# Recognizing an arginine-rich surface on a YlxR domain

A surface crowded with arginine poses a double problem. Each guanidinium group needs charge compensation or hydrogen bonds to replace the water it loses on burial, while its flat faces and aliphatic stem can accept nonpolar neighbors. Here the surface belongs to a YlxR domain-containing protein from Actinomycetes, and the binder is an antibody Fv.

Target sequence: MQPRDPSRDVGAPAPASQEPVRTCVGCRGRASRSVLVRVVQVDGRAVVDEHRRMPGRGAWLHPDPACLAQALKRRALPRALRVSELDVAGLAVG

Starting Fv: VH: QVQLVQSGAEVKKPGASVKVSCKASGYTFTAYDIHWVRQAPGQGLEWIGYIWPNSGSTYYNQKFKNRVTMTRDTSTSTAYMELSRLRSEDTAVYYCARLDTLDDDADEALGIWGQGTTLTVSS VL: DIQMTQSPSSLSASVGDRVTITCKASQSDSELLSNFLNWYQQKPGKAPKLLIYAASSLQSGVPSRFSGSGSGTDFTLTISPVQAEDFATYYCQQELDSPWTFGAGTKLELK

This is the structural model for those sequences.
Amino acid sequence: MQPRDPSRDVGAPAPASQEPVRTCVGCRGRASRSVLVRVVQVDGRAVVDEHRRMPGRGAWLHPDPACLAQALKRRALPRALRVSELDVAGLAVG
Amino acid sequence: QVQLVQSGAEVKKPGASVKVSCKASGYTFTAYDIHWVRQAPGQGLEWIGYIWPNSGSTYYNQKFKNRVTMTRDTSTSTAYMELSRLRSEDTAVYYCARLDTLDDDADEALGIWGQGTTLTVSS
Amino acid sequence: DIQMTQSPSSLSASVGDRVTITCKASQSDSELLSNFLNWYQQKPGKAPKLLIYAASSLQSGVPSRFSGSGSGTDFTLTISPVQAEDFATYYCQQELDSPWTFGAGTKLELK
């Protein structure tokens, strides 16, 4: 995986530390992954990976229902997770 | 290589219908929306809508909702757009397009485009 | 619907010039819009080519003489210095909300 360096994309000064940065699939804002929620798929079902230990590809969201709503509207989660179908029933953030 | 190849030019009379095809290759067809955009001669770009090929679900710009039908055939990785009750104002180049991909977690804007299909509507 | 207003509709420039094209959205205050604001280049007979996404991010393979900026509802594309291959029409586009909408275009012509 080759993440983009997003610190300059969001206009905020980067901290001195080298934190991994990810793109929120809802709002497309870039942020340290420490402030984002990781979502994975398990057998075609979207699951919040609260402790960031679940294997496989992840998608990242701000913990904000508006970001989840945007991601669902644009069907961003199946594309980010590289799956053709994804059950998002009951998925919540924030 | 990700590629979208469209069907050839069409000439139609007012009141007829047209169906444009867009054959995808180089990626998992069912994993990405296919968007349709048109451009009248000398004018700007106009978004028509999209289809989710996995389910066949569509979302249409309200301007076209009663005249456009988007379908797909997953066995041939081909999307279709049909426009009915044609008028001279429908003369345009019709493009299919897909979001570009990022390796990390998000798609970019419409970075992958078909070559366009010219439709001429005249009596 | 979010309407995108581009200006100017056309302009003339010489190779080496600095050119600025503007795009204004009808909605007044969305910080999300910059993350969904794109710029395309189109040459006659060709499909549009994505240049800038998320207001300021350069698409892979696009020369660094292209840059984008802006926030809220006001966005700019800057070309500096203009090269011979840059004479084309440029479109902004929003993908925040349906229907997705494009500006009417700005034609950059050789002076």
């Amino acid at each position: 995986m080759q993440p983009r360096d997003p610190s300059r994309d969001v206009g905020a000064p980067a901290p001195a530390s080298q934190e991994p940065v990810r793109t929120c699939v809802g709002c497309r804002g870039r942020a340290s992954r420490s402030v984002l929620v990781r979502v994975v798929q398990v057998d075609g079902r979207a699951v919040v990976d609260e402790h960031r230990r679940m294997p496989g590809r992840g998608a990242w969201l701000h913990p904000d229902p508006a970001c989840l709503a945007q991601a669902l509207k644009r069907r961003a989660l199946p594309r980010a997770l590289r799956v053709s179908e994804l059950d998002v029933a009951g998925l919540a953030v924030g | 290589q990700v590629q979208l190849v469209q069907s050839g030019a069409e000439v139609k009379k007012p009141g007829a219908s047209v169906k444009v095809s867009c054959k995808a290759s180089g990626y998992t067809f069912t994993a990405y929306d296919i968007h349709w955009v048109r451009q009248a001669p000398g004018q700007g770009l106009e978004w028509i809508g999209y289809i989710w090929p996995n389910s066949g679900s569509t979302y249409y710009n309200q301007k076209f909702k009663n005249r456009v039908t988007m379908t797909r055939d997953t066995s041939t990785s081909t999307a279709y757009m049909e426009l009915s009750r044609l008028r001279s104002e429908d003369t345009a180049v019709y493009y299919c397009a897909r979001l570009d991909t990022l390796d990390d977690d998000a798609d970019e804007a419409l970075g992958i485009w078909g070559q366009g299909t010219t439709l001429t509507v005249s009596s | 619907d979010i309407q995108m207003t581009q200006s100017p509709s056309s302009l003339s420039a010489s190779v080496g010039d600095r050119v600025t094209i503007t795009c204004k959205a009808s909605q007044s205050d969305s910080e999300l819009l910059s993350n969904f604001l794109n710029w395309y280049q189109q040459k006659p007979g060709k499909a549009p080519k994505l240049l800038i996404y998320a207001a300021s991010s350069l698409q892979s393979g696009v020369p660094s003489r292209f840059s984008g900026s802006g926030s809220g509802t006001d966005f700019t594309l800057t070309i500096s210095p203009v090269q011979a291959e840059d004479f084309a029409t440029y479109y902004c586009q929003q993908e925040l909300d349906s229907p997705w909408t494009f500006g009417a275009g700005t034609k950059l012509e050789l002076k």

All structures and outcomes below are predicted by a model, and none has been checked by experiment. Each mutant is compared with the template, the best design up to that point. The prefixes H: and L: mark the antibody's heavy and light chains, each numbered sequentially; target residues have no prefix.

## The heavy-chain loops and their light-chain neighbors

The first mutation, H:Asp107→Ile, replaces a CDR-H3 aspartate that lies against Arg79 and forms a salt bridge with it. The result is a predicted gain, and the mutant becomes the template. The pose shifts: isoleucine rests on Thr23 and Arg28, H:Ala106 meets Val25 and hydrogen-bonds through its backbone to Arg28, and H:Glu108 pairs with Arg28. This reseating of the loop probably outweighs the lost ion pair.

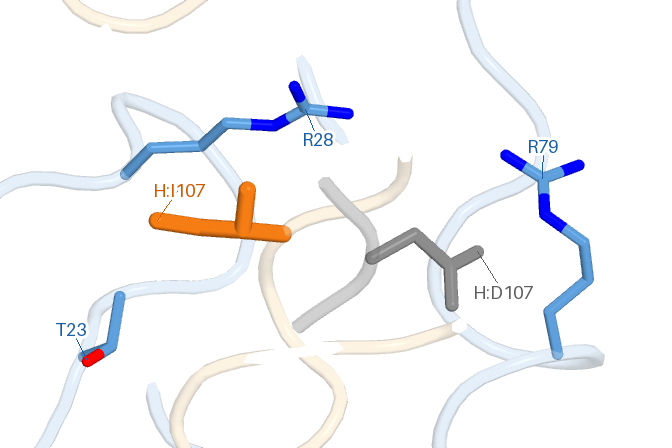
H:Asp107→Ile, with the old side chain in gray, the new one in orange, and target residues Thr23, Arg28 and Arg79 in blue. The close-ups each come from a single predicted structure, whose polar contacts are dashed; the text follows the consensus of the predictions, so the two can differ.

Next, H:Trp52→Gln accompanies L:Asn35→Leu. The CDR-H2 tryptophan covers Arg75, Pro78, Arg79, Val83 and Ser84, while the CDR-L1 asparagine touches Arg28 and hydrogen-bonds to the Cys27 backbone. By the model, this mutant is much less likely to bind. It has no reliable pose; the loss of either the aromatic surface or the amide could be responsible.

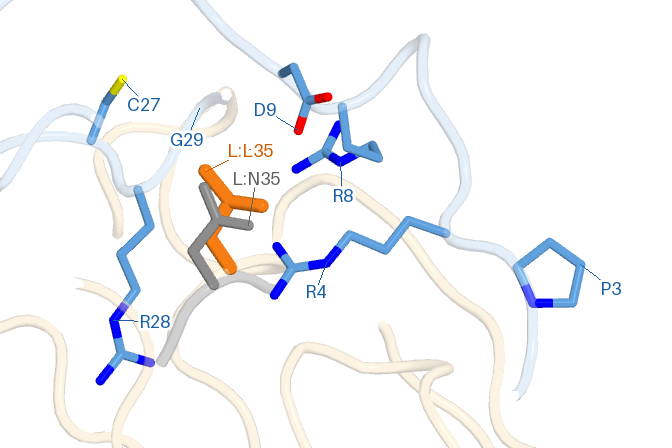
L:Asn35→Leu, with target residues including Cys27, Arg28 and Gly29.

H:Ala31→Ser and H:Asn54→Gly alter a CDR-H1 residue that grazes Arg82 and a CDR-H2 residue that leans on Ser84. Together they give a predicted gain, and both are kept. The new residues make only glancing contact, but H:Trp52 now hydrogen-bonds to the Ser84 backbone, H:Leu99 reaches Arg79 and H:Asp105 meets Ala80. Glycine may give the loop room to settle, though its share is not isolated.

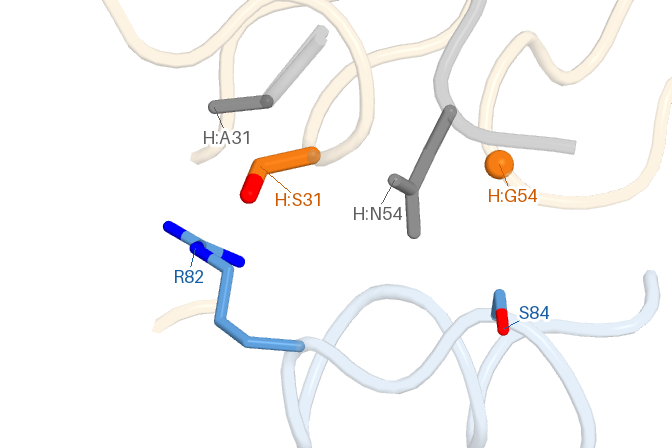
H:Asn54→Gly and H:Ala31→Ser, with target Arg82 and Ser84.

## Around Arg28 and Thr23

L:Glu95→Tyr changes a CDR-L3 glutamate that forms a salt bridge with Arg28. A large predicted loss follows, and the model cannot place the antibody with confidence. Tyrosine lacks the charge and may also be too bulky here.

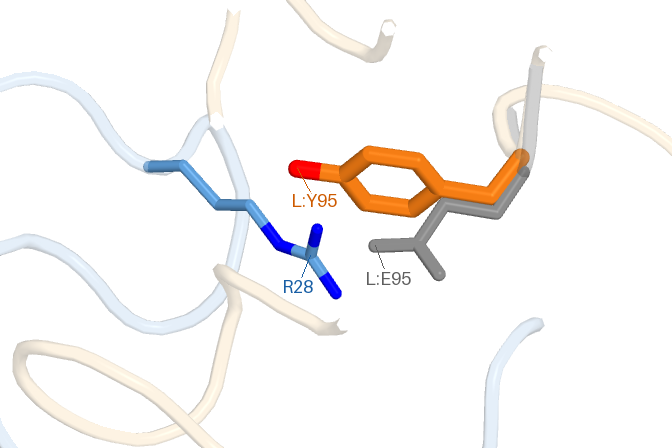
L:Glu95→Tyr laid onto the template's pose, with target Arg28.

H:Ile107→Val and H:Glu108→Asp each shorten a CDR-H3 side chain by one carbon. The isoleucine contacts Thr23 and Arg28; the glutamate pairs with Arg28 and Arg79 and lies along the latter. Predicted binding is essentially unchanged, and the template stays. Valine retains the Arg28 contact and aspartate the salt bridges, which apparently suffices in this setting.

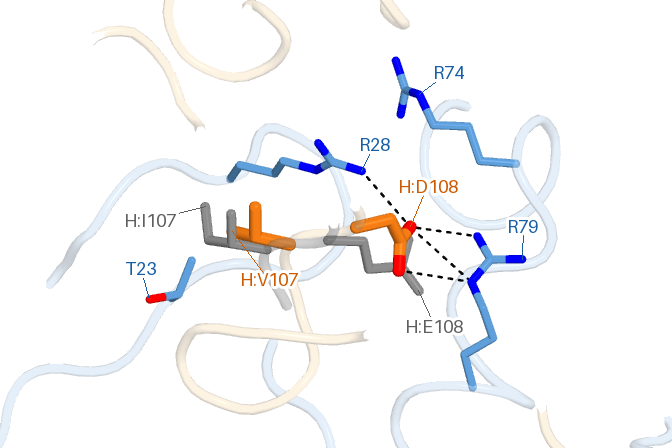
H:Glu108→Asp and H:Ile107→Val, with target Thr23, Arg28, Arg74 and Arg79.

H:Glu108→Ile makes that same partner of Arg28 and Arg79 nonpolar. The predicted loss is large. Isoleucine merely brushes Arg28, and other CDR-H3 residues lose contacts with Arg22, Arg79 and Arg82. The carboxylate thus seems to anchor the loop, whereas the adjacent position does better with isoleucine than with aspartate.

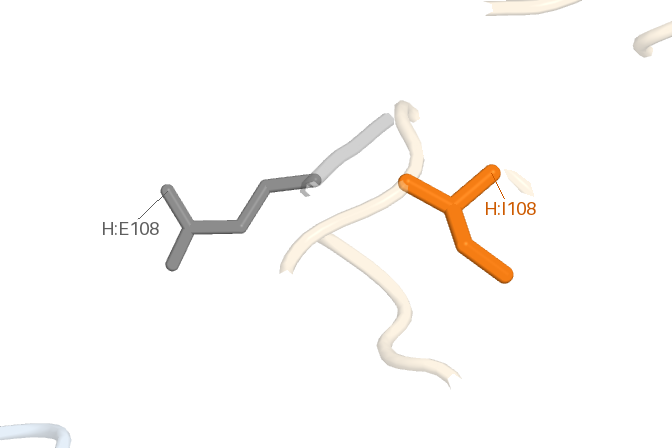
H:Glu108→Ile, with the template laid onto the mutant's pose and no target residue near enough to draw.

In CDR-L1, L:Asn35→Asp is combined with L:Phe36→Glu. The asparagine hydrogen-bonds with Cys27 and Arg28, and the phenyl ring sits against Cys27, Arg28 and Arg74. The model finds binding far less likely and offers no dependable pose. Extra negative charge, even opposite arginines, appears unable to replace the amide and ring together.

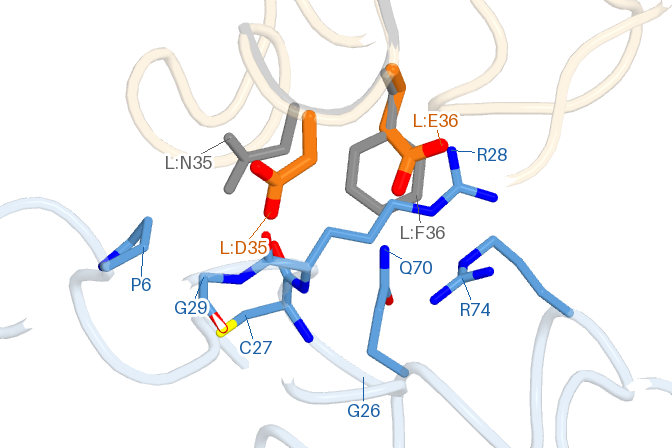
L:Asn35→Asp and L:Phe36→Glu laid onto the template's pose, with target residues including Cys27, Arg28 and Arg74.

Another mutant pairs L:Phe36→Glu with H:Asp104→Ser, at a CDR-H3 aspartate that contacts Arg22 and hydrogen-bonds to the side chain and backbone of Thr23. This too is a large predicted loss with an uncertain pose. The shared mutation casts suspicion on removal of the phenyl ring, but it is never tested alone.

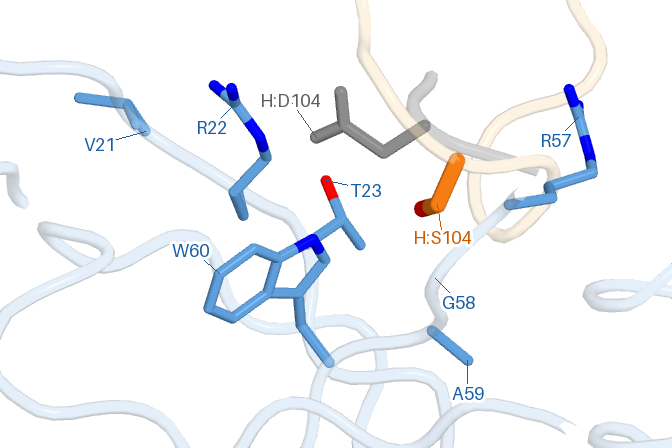
H:Asp104→Ser, with target residues including Val21, Arg22, Thr23 and Arg57.

## CDR-H2 and the Pro78–Ser84 stretch

H:Trp52→Tyr comes with L:Asp29→Ser. In the template, the tryptophan rests on Arg79 and Ser84 and bonds to the Ser84 backbone; the CDR-L1 aspartate has no persistent target contact. The pair brings a large predicted gain and enters the template. Tyrosine lies against Pro78, Arg79 and Ser84 and hydrogen-bonds to the Val83 backbone. H:Asp33 gains packing against Arg79, and the backbones of H:Thr58 and H:Glu108 bond to Arg75 and Arg28 respectively, although H:Asp105 leaves Ala80. Since L:Ser29 also lacks a steady partner, tyrosine is the likelier contributor.

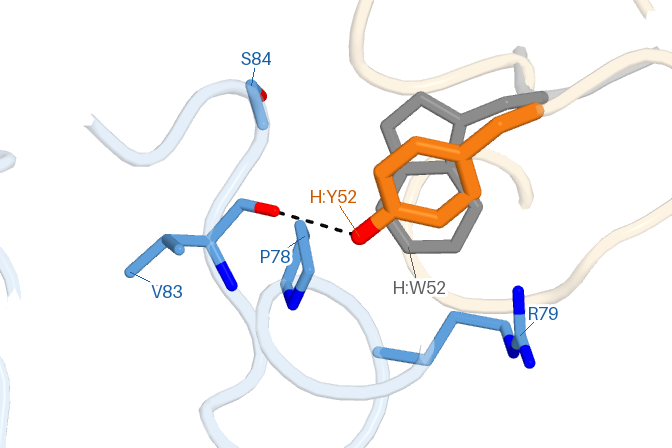
H:Trp52→Tyr, with target Pro78, Arg79, Val83 and Ser84.

H:Tyr52→Phe removes only the hydroxyl from the residue that bonds to Val83. Binding becomes much less likely, by the model. The ring still touches Pro78 and Ser84 but loses Arg79 and the Val83 bond, and neighboring residues lose contacts with Glu85 and Arg75. The hydroxyl probably holds both ring and loop in register.

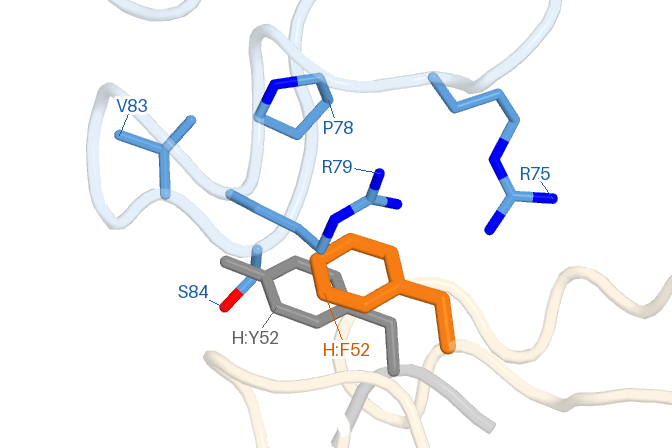
H:Tyr52→Phe, with target Arg75, Pro78, Arg79, Val83 and Ser84.

## CDR-L3 and Lys73

L:Asp97→Glu lengthens the acid that forms a salt bridge with Lys73. The prediction hardly moves, and the mutation is not kept. Glutamate only skims the lysine, suggesting that this ion pair contributes little.

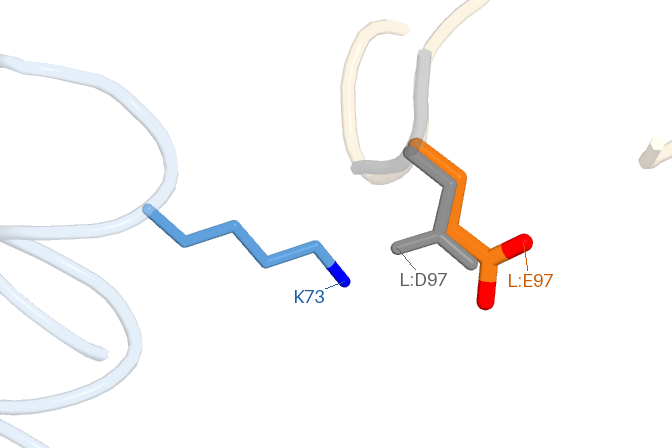
L:Asp97→Glu, with target Lys73.

## Across CDR-H3 and CDR-H2

H:Asp104→Tyr replaces the partner of Arg22 and Thr23, while L:Ser57→Thr alters a CDR-L2 residue with no lasting target contact. The outcome is a large predicted loss. Threonine stays unengaged, and tyrosine only grazes Val21. New hydrogen bonds from H:Asp103 to Thr23 and H:Tyr32 to Arg82 come with lost contacts at Arg75, Pro78 and Arg79. A bulky ring presumably cannot reproduce the compact bonding of aspartate to Thr23.

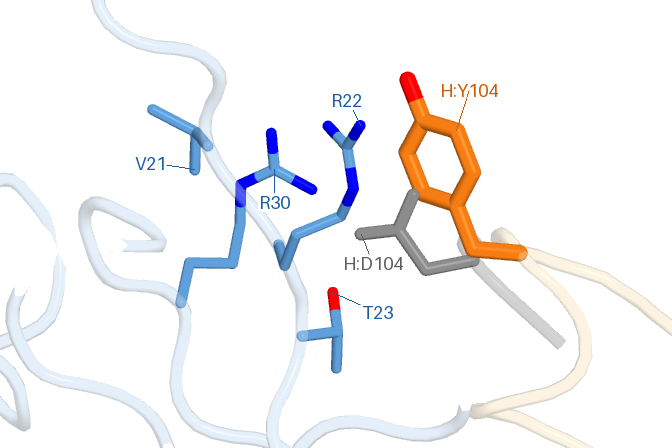
H:Asp104→Tyr, with target Val21, Arg22, Thr23 and Arg30.

H:Glu108→Asp returns, now with L:Ser57→Asn at the same unengaged serine. In this template the glutamate pairs with Arg74 as well as Arg28 and Arg79, and its backbone bonds to Arg28. The model rates the mutant far less likely to bind. Aspartate keeps its bridges to Arg28 and Arg79 but loses Arg74 and the backbone bond; asparagine finds no steady contact. Reach may matter more in this extended network than it did earlier, although the accompanying mutation also differs.

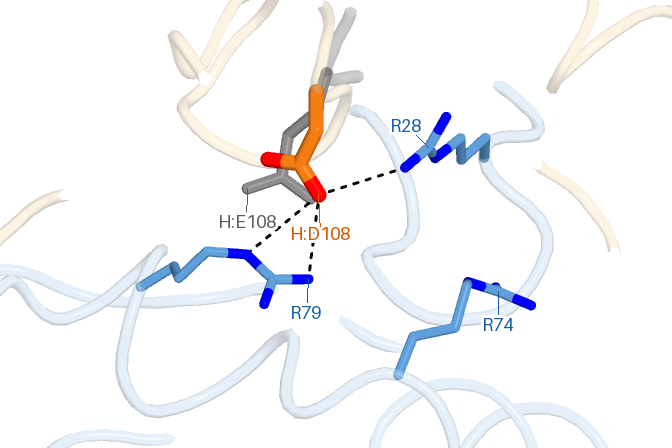
H:Glu108→Asp, with target Arg28, Arg74 and Arg79.

H:Tyr52→His and H:Ile107→Glu change the ring bonded to Val83 and the side chain resting on Thr23 and Arg28. A predicted loss results. Histidine engages only Ser84. Glutamate keeps the isoleucine's partners, but the backbones of H:Glu108 and L:Asn35 no longer bond to Arg28. Either disturbance could account for the decline.

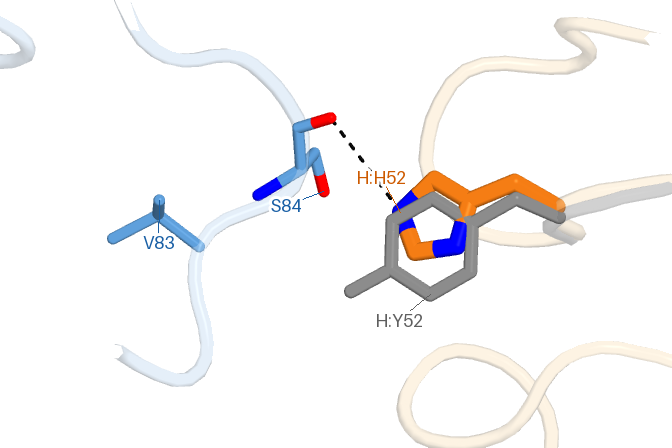
H:Tyr52→His, with the template laid onto the mutant's pose beside target Val83 and Ser84.

H:Gly54→Asn and H:Leu99→Val affect a glycine whose backbone bonds to Ser84 and a CDR-H3 leucine that touches Arg79. They produce a large predicted loss. Asparagine contacts Ser84 without that bond, valine has no steady partner, and contacts with Glu85, Arg82 and Arg28 disappear elsewhere despite new packing at Val83 and Ser84. Both crowding in CDR-H2 and shorter reach toward Arg79 are plausible causes.

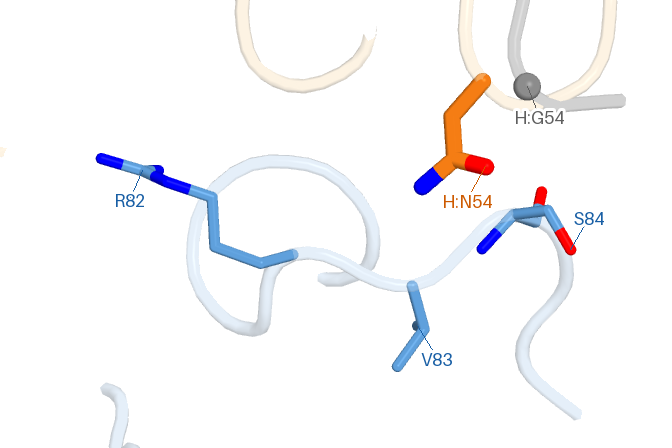
H:Gly54→Asn, with target Arg82, Val83 and Ser84.

## The whole interface

The best design of the series carries H:Ala31→Ser, H:Trp52→Tyr, H:Asn54→Gly, H:Asp107→Ile and L:Asp29→Ser. It shows a large predicted gain over the start, with a confidently modelled interface.

Final Fv: VH: QVQLVQSGAEVKKPGASVKVSCKASGYTFTSYDIHWVRQAPGQGLEWIGYIYPGSGSTYYNQKFKNRVTMTRDTSTSTAYMELSRLRSEDTAVYYCARLDTLDDDAIEALGIWGQGTTLTVSS VL: DIQMTQSPSSLSASVGDRVTITCKASQSSSELLSNFLNWYQQKPGKAPKLLIYAASSLQSGVPSRFSGSGSGTDFTLTISPVQAEDFATYYCQQELDSPWTFGAGTKLELK

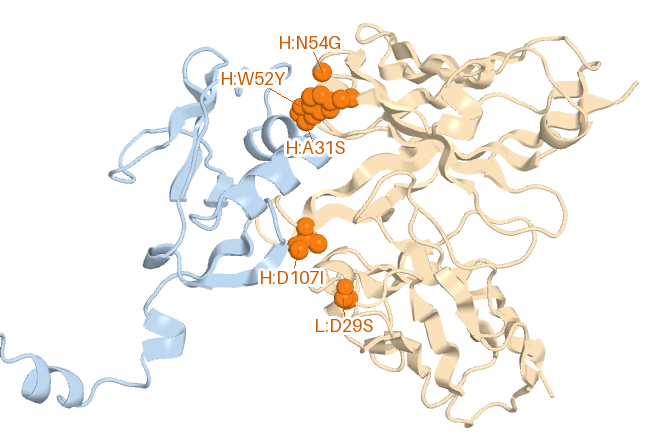
The final complex, with the target in pale blue, the antibody in pale orange and side chains that differ from the start as orange spheres.

The predictions favor well-placed acids surrounded by close packing. The acids to retain are H:Glu108 among Arg28, Arg74 and Arg79, L:Glu95 at Arg28, and probably H:Asp104 at Thr23; L:Asp97 tolerates a longer acid. H:Tyr52 supplies both a ring and a hydroxyl for the Val83 backbone, and H:Ile107 supplies an aliphatic surface for Thr23 and Arg28. Paired mutations suggest, less firmly, keeping the small H:Gly54, the reach of H:Leu99, the amide of L:Asn35 and the ring of L:Phe36.

The model disfavors replacing the anchoring acids with bulky neutral groups, removing the tyrosine hydroxyl, and probably shortening H:Glu108 once it reaches Arg74. Nor does it reward turning packing residues into acids simply because the target is basic.